User: The target is a Coat F domain-containing protein from Erysipelotrichales: MNTSIIENLMYNQLFLAANYDLIISIAPNKDIKTRLHNFSADCKNNATFLDHFYQEINNTSFYPLLQKPVFHGNFKESLLWILNYIENSYRMFHINGYKKTYSEKEAKLLNYIAGNLNNHCIGVTQMLLTKNC

The starting nanobody is: QVQLQESGGGLVQPGGSLRLSCAASGFTISNDIMSWVRQAPGEGREWVSYILVAIDLPYYARSVKGRFTIARDNVKNTLYLLMDSLKSDDTAVYYCARIEYPGYGGPKATHWGQGTQVTVSS

Folding the sequences together gives this model.
Amino acid sequence: MNTSIIENLMYNQLFLAANYDLIISIAPNKDIKTRLHNFSADCKNNATFLDHFYQEINNTSFYPLLQKPVFHGNFKESLLWILNYIENSYRMFHINGYKKTYSEKEAKLLNYIAGNLNNHCIGVTQMLLTKNC
Amino acid sequence: QVQLQESGGGLVQPGGSLRLSCAASGFTISNDIMSWVRQAPGEGREWVSYILVAIDLPYYARSVKGRFTIARDNVKNTLYLLMDSLKSDDTAVYYCARIEYPGYGGPKATHWGQGTQVTVSS
Repeated sequence: MNTSIIENLMYNQLFLAANYDLIISIAPNKDIKTRLHNFSADCKNNATFLDHFYQEINNTSFYPLLQKPVFHGNFKESLLWILNYIENSYRMFHINGYKKTYSEKEAKLLNYIAGNLNNHCIGVTQMLLTKNC
Repeated sequence: QVQLQESGGGLVQPGGSLRLSCAASGFTISNDIMSWVRQAPGEGREWVSYILVAIDLPYYARSVKGRFTIARDNVKNTLYLLMDSLKSDDTAVYYCARIEYPGYGGPKATHWGQGTQVTVSS
């Protein structure tokens, strides 16, 4: 992977984490709060794993300047926005995971992150089906 | 209860090799991020290596890459650190750790072992 691709993938995960973090405090119950916290942690961990490839190329860590996360008026609308963001994120990691020019380690990580994002999609959909959401 | 127990440390000459072991109990390492962290005398803790155990994906600090190998045995629920080409500045207490946030802002462990001493001296 080149520097620009790694930066894009890291930004994607850190921005998703920031959007999860924004809505944890207004989640309708403890189980949803815990799941959102775990999903945010997944994204931060994923950015860390990507940064190791960045460090191999650049000898330093990448610290992206994130846009402010967006609150969409209530919890449900924020989850709907997050769900759409997850879907686009999944496609980005999934497509890159099939590039033959990437190393085995790169492909393993990209596929691992795509799997996490698919799990997030299922989890957020389950939250949207909850009566008080 | 979660416990991590390191072993395999000792005194070795420069250029020598050691294998550290970390036996885990109270949880299964197969789905976790596991790591080795070291602390030299008078210094802070320095991460050495992480492994994303589920997919056998290791990461190394620049200072040890090419010399150290992290490995795991899911059947024995054990983490290893194979250390080759040891140098005097590898002298430290080596800790096994279960990691929550391994890289962004530094490693944040939820659980630590007691440590094993590695001394590289002529």

Where do they meet?

Reply: The site is mostly helical. With each chain numbered sequentially, not by antibody convention, the binder's CDR2 loop covers target Phe49, His52, Leu109 and Tyr112, while CDR3 runs past target Asn45 and Thr48 to Met10 and Tyr63. All structures and binding effects here are computed, not measured, and may be mistaken.

User: What does changing binder leucine 57 to valine do?

Reply: Leu57, in CDR2, rests against target Lys105 and Leu109. The design ranks worse, and the parent sequence, the best so far, stays. No reliable pose emerges, but valine may be too short to reach those residues.

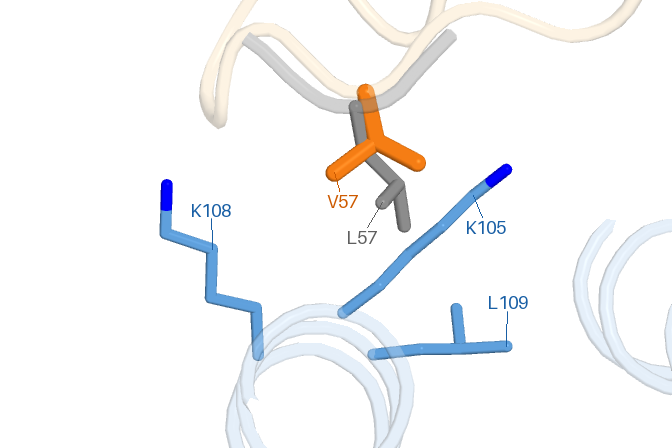
Leucine 57 to valine, with the old side chain gray, the new one orange, and target Lys105, Lys108 and Leu109 blue. In every panel, a dashed line is a polar contact in that particular model; the discussion ignores those that don't recur across predictions.

User: And tyrosine 104 to tryptophan?

Reply: Tyr104, in CDR3, touches target Met10, Leu14 and Tyr63. Predicted binding is about unchanged, and the edit is not kept. Tryptophan finds no lasting contact, so the contacts do not explain the tie.

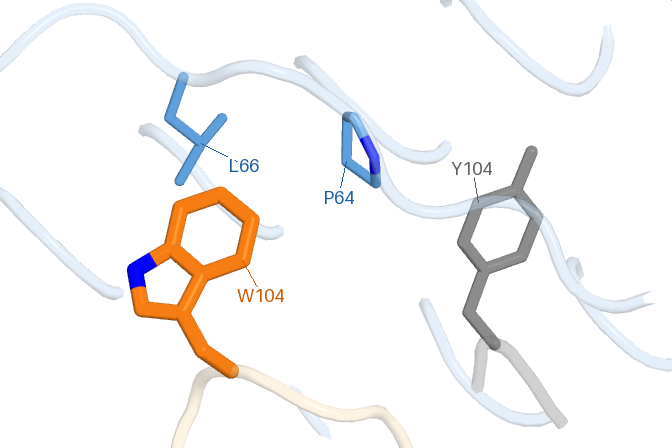
Tyrosine 104 to tryptophan near target Pro64 and Leu66, with the old binder laid onto the new pose.

User: What about isoleucine 55 to tryptophan?

Reply: Ile55, in CDR2, lies against target Lys108 and Tyr112. This design scores far below the parent sequence. It cannot be placed with confidence, perhaps because the double ring is too bulky here.

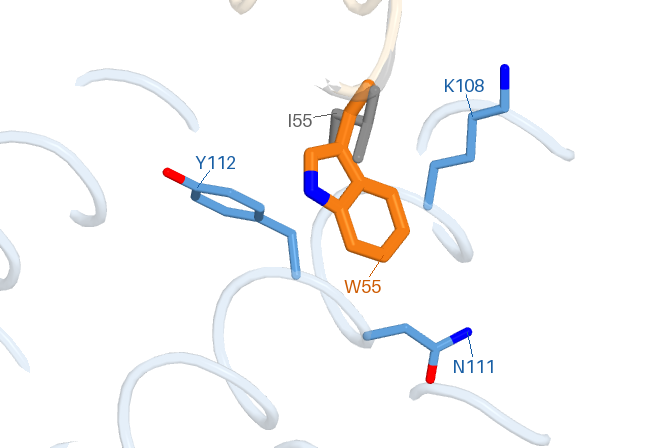
Isoleucine 55 to tryptophan, laid onto the earlier pose beside target Lys108, Asn111 and Tyr112.

User: And isoleucine 55 to glutamate?

Reply: The same contacts are at stake, and predicted binding is far weaker. The pose is again uncertain. Glutamate could in principle pair with target Lys108, but both replacements suggest a need for compact, nonpolar packing.

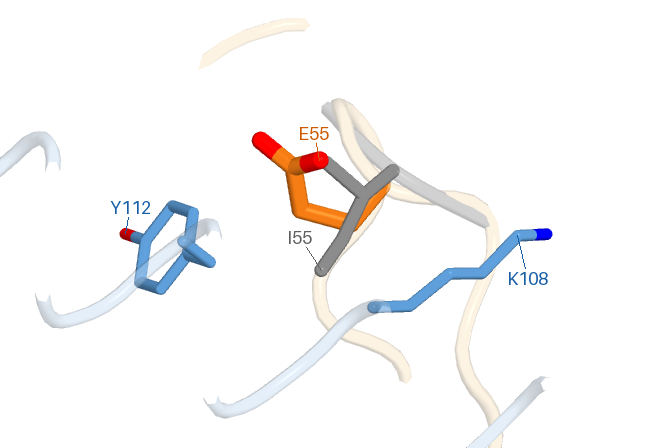
Isoleucine 55 to glutamate, laid onto the earlier pose beside target Lys108 and Tyr112.

User: What about tyrosine 101 to methionine together with glycine 106 to threonine?

Reply: In CDR3, Tyr101 touches target Ala41 and Lys44, while Gly106 has no consistent partner. The pair comes out ahead in the prediction, and both edits enter the parent sequence. Met101 only grazes target Ala41 and Asn45, and Thr106 holds no contact, so the gain is unexplained and this design credits neither edit alone.

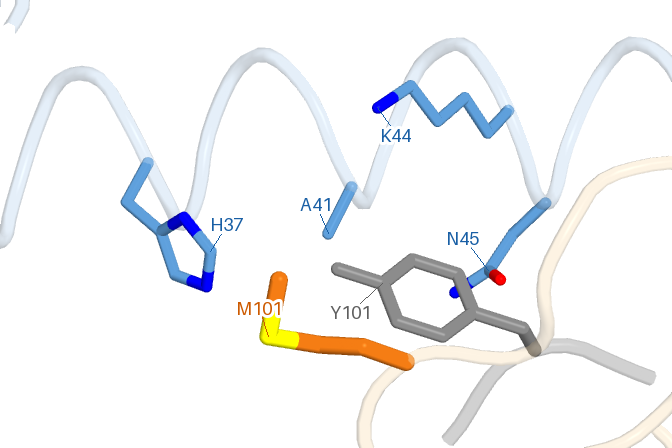
Tyrosine 101 to methionine, with target His37, Ala41, Lys44 and Asn45.

User: How does tyrosine 104 to leucine fare?

Reply: Tyr104 now touches target Met10, Leu14, Ala47, Thr48, Asp51 and Tyr63, and hydrogen-bonds to the Phe62 backbone. The modelled interface improves, and leucine is kept. It retains target Met10, Leu14, Ala47 and Tyr63, while binder Ala54 gains contact with target Tyr112. A smaller aliphatic side chain may fit this largely hydrophobic patch more comfortably.

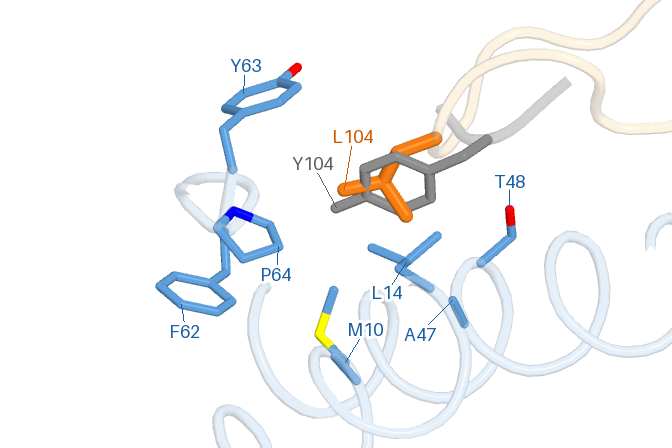
Tyrosine 104 to leucine among target residues including Met10, Leu14, Ala47 and Tyr63.

User: And tyrosine 59 to serine?

Reply: Tyr59, in CDR2, leans on target His52. The design ranks far worse. It has no dependable pose; serine is probably too small to replace the ring's packing.

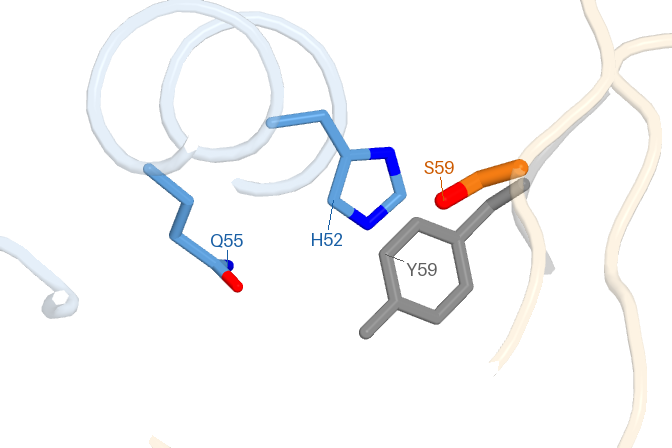
Tyrosine 59 to serine, with target His52 and Gln55.

User: What about tyrosine 50 to phenylalanine plus tyrosine 59 to arginine?

Reply: Both CDR2 tyrosines touch target His52, and Tyr50 also hydrogen-bonds to it and meets target Phe49. Predicted binding is much weaker, with no trustworthy pose. Phenylalanine lacks the hydrogen-bonding hydroxyl and arginine trades a ring for a charge, so either or both could be responsible.

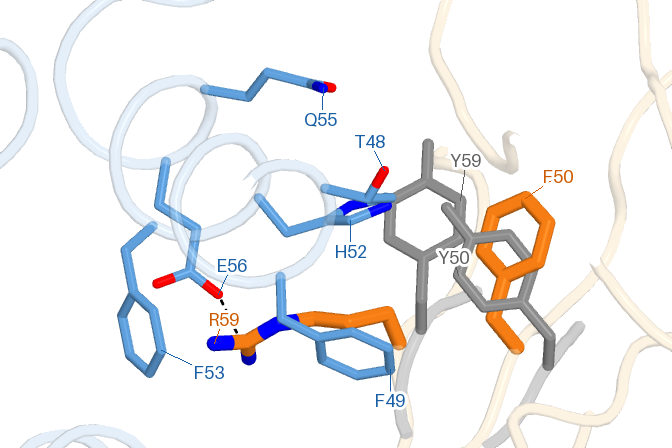
Tyrosine 50 to phenylalanine and tyrosine 59 to arginine, near target Phe49, His52 and Glu56.

User: What happens with leucine 57 to phenylalanine?

Reply: Leu57 now sits against target Phe49, Lys105 and Leu109. The design comes out behind in the prediction. The ring keeps those partners and adds target Phe53, but binder Leu104 exchanges target Met10 and Ala47 for Pro64. Extra bulk may shift the binder, and with valine also behind, leucine seems the best size of the three.

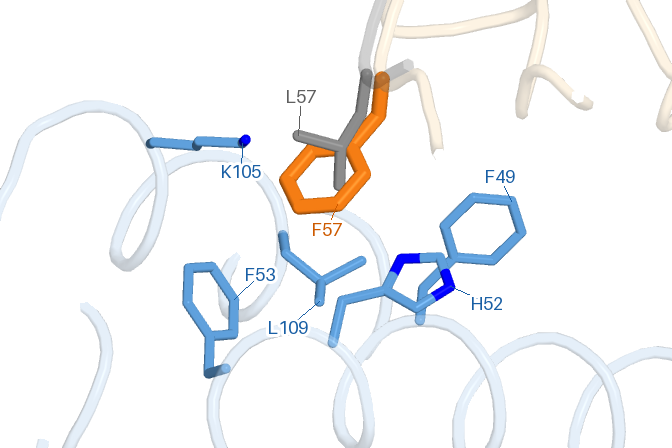
Leucine 57 to phenylalanine, with target Phe49, His52, Phe53, Lys105 and Leu109.

User: And aspartate 56 to arginine?

Reply: Asp56, in CDR2, just brushes target Lys108. The modelled interface deteriorates sharply. Arginine has no stable partner, binder Ile55 loses a backbone hydrogen bond to target Lys108, and binder Leu104 trades target Ala47 for Asp51. A positive charge near that lysine may repel it.

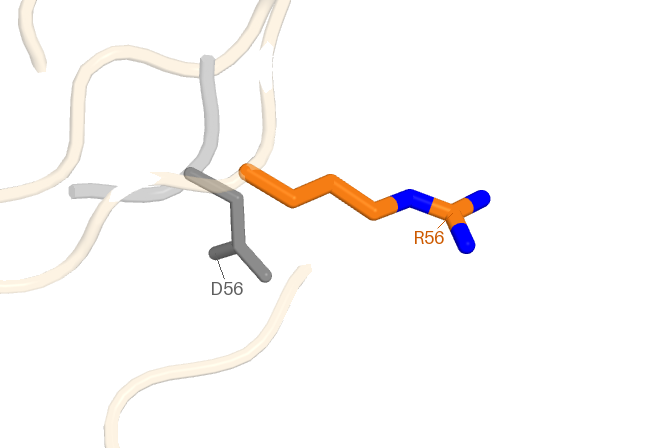
Aspartate 56 to arginine, with no target residue close enough to be drawn.

User: What does leucine 52 to isoleucine do?

Reply: Leu52, in CDR2, contacts target Phe49 and Tyr112. The design scores below the parent sequence. Both contacts survive, and binder Glu100 gains a hydrogen bond to target His37, but binder Ala54, Ile55 and Leu57 lose target Tyr112, Leu109 and Phe49, respectively. Branching nearer the backbone may disturb the neighbors' packing.

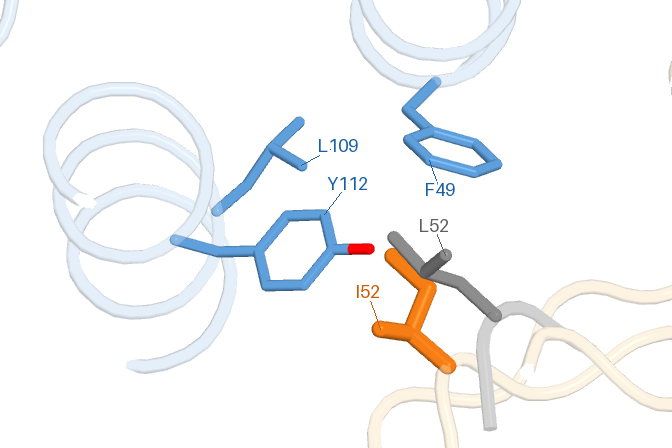
Leucine 52 to isoleucine, with target Phe49, Leu109 and Tyr112.

User: And changing methionine 101 to tyrosine again?

Reply: In the current parent sequence, Met101 lies along target Asn45 and Thr48, with a backbone hydrogen bond to Asn45. The reversal ranks far worse. Tyrosine only skims target Lys44, Asn45 and Thr48, while binder Ile55 loses its bond to target Lys108 and binder Leu104 leaves target Ala47. Since Thr106 stays, methionine itself matters in this setting, possibly through its flexibility.

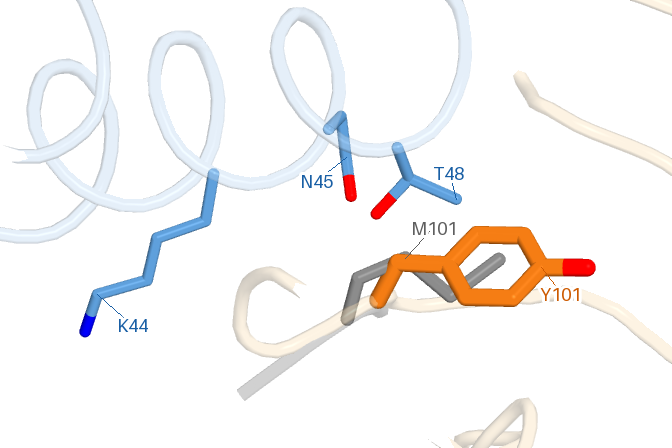
Methionine 101 to tyrosine, with target Lys44, Asn45 and Thr48.

User: What about isoleucine 55 to glutamate with leucine 104 to tyrosine?

Reply: Ile55 meets target Lys108, Leu109 and Tyr112 and makes that backbone bond, while Leu104 covers target Met10, Leu14, Ala47 and Tyr63. The pair falls far behind in the prediction, and its placement is uncertain. Glutamate alone is costly in the starting sequence, but this design cannot separate the two effects.

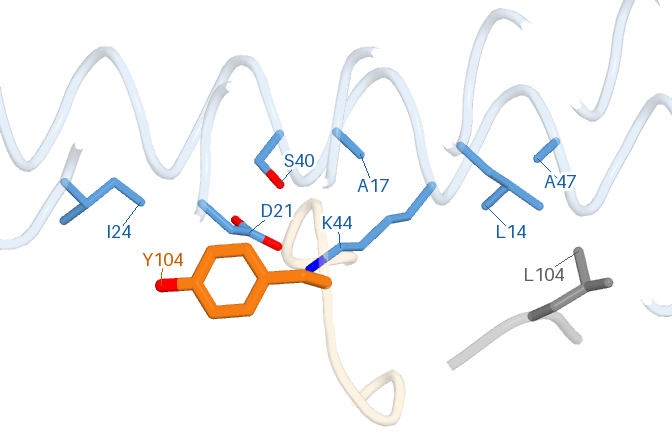
Leucine 104 to tyrosine, laid onto the earlier pose near target residues including Leu14, Lys44 and Ala47.

User: How does proline 102 to valine fare?

Reply: Pro102, in CDR3, makes only glancing contact with target Lys44. Predicted binding is far stronger, and valine joins the parent sequence. Its own contact is just as slight, but binder Glu100 gains a hydrogen bond to target His37 and contact with Ala41, and binder Met101 reaches target Lys44. Removing proline's backbone constraint may let these neighbors settle onto the helix.

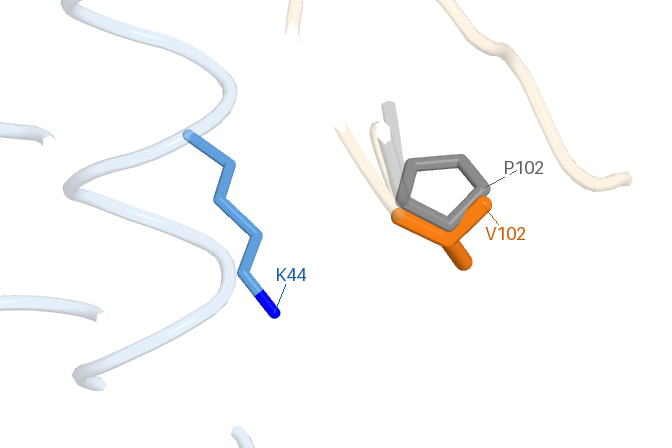
Proline 102 to valine, with target Lys44.

User: And leucine 104 to tyrosine on its own?

Reply: Leu104 here touches target Met10, Ala47 and Tyr63. The design scores far below the parent sequence. Tyrosine keeps these and adds target Leu14, Thr48, Asp51 and a hydrogen bond to the Phe62 backbone. Those contacts do not explain the loss, though accommodating the ring might strain the loop.

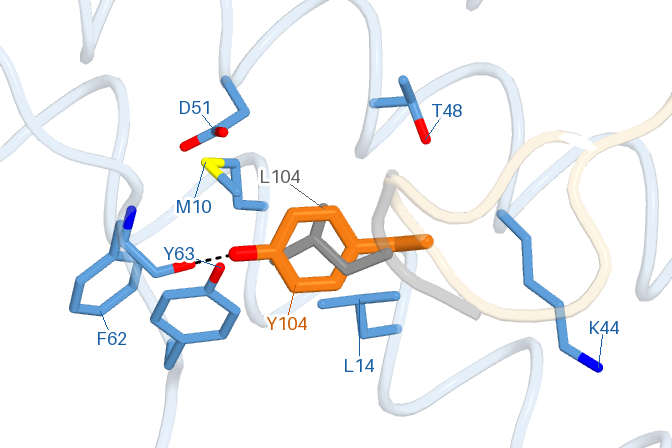
Leucine 104 to tyrosine among target residues including Met10, Asp51, Phe62 and Tyr63.

User: What about leucine 52 to tyrosine?

Reply: Leu52 still rests on target Phe49 and Tyr112. The modelled interface deteriorates, so leucine stays. Tyrosine retains both partners, reaches target Asn45 and Leu109, and hydrogen-bonds to Asn46. As with isoleucine, leucine's shape seems to matter more than keeping or adding contacts.

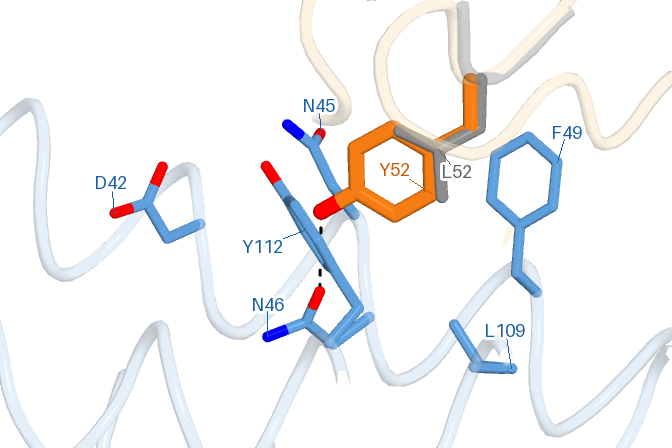
Leucine 52 to tyrosine, with target Asp42, Asn45, Asn46, Phe49, Leu109 and Tyr112.

User: Which design is best overall?

Reply: The one carrying Met101, Val102, Leu104 and Thr106 ranks far better than the start and has a confidently predicted interface: QVQLQESGGGLVQPGGSLRLSCAASGFTISNDIMSWVRQAPGEGREWVSYILVAIDLPYYARSVKGRFTIARDNVKNTLYLLMDSLKSDDTAVYYCARIEMVGLGTPKATHWGQGTQVTVSS

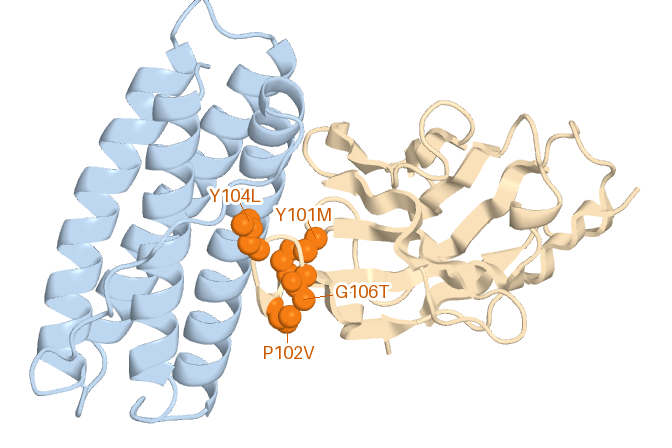
The final complex, with the target pale blue, the binder pale orange, and side chains that differ from the start as orange spheres.

User: What does this target want from a binder?

Reply: The predictions favor closely fitted aliphatic side chains at binder Leu52, Ile55 and Leu57, over the patch formed by target Phe49, Leu109 and Tyr112. They also favor keeping binder Tyr50 and Tyr59 against target His52, although Tyr50 is never edited alone.

In CDR3 they favor flexible Met101 along target Lys44, Asn45 and Thr48, valine over proline at 102, and Leu104 against target Met10, Ala47 and Tyr63. Binder Glu100 hydrogen-bonds to target His37 in that arrangement, while the contribution of binder Thr106 is unresolved.

They disfavor aromatic rings at binder positions 52, 55 and 57, tyrosine at 101 and 104, isoleucine at 52, shorter side chains at 57 and 59, glutamate at 55 and arginine at 56. On this surface, predicted binding appears to follow fit more than added contacts.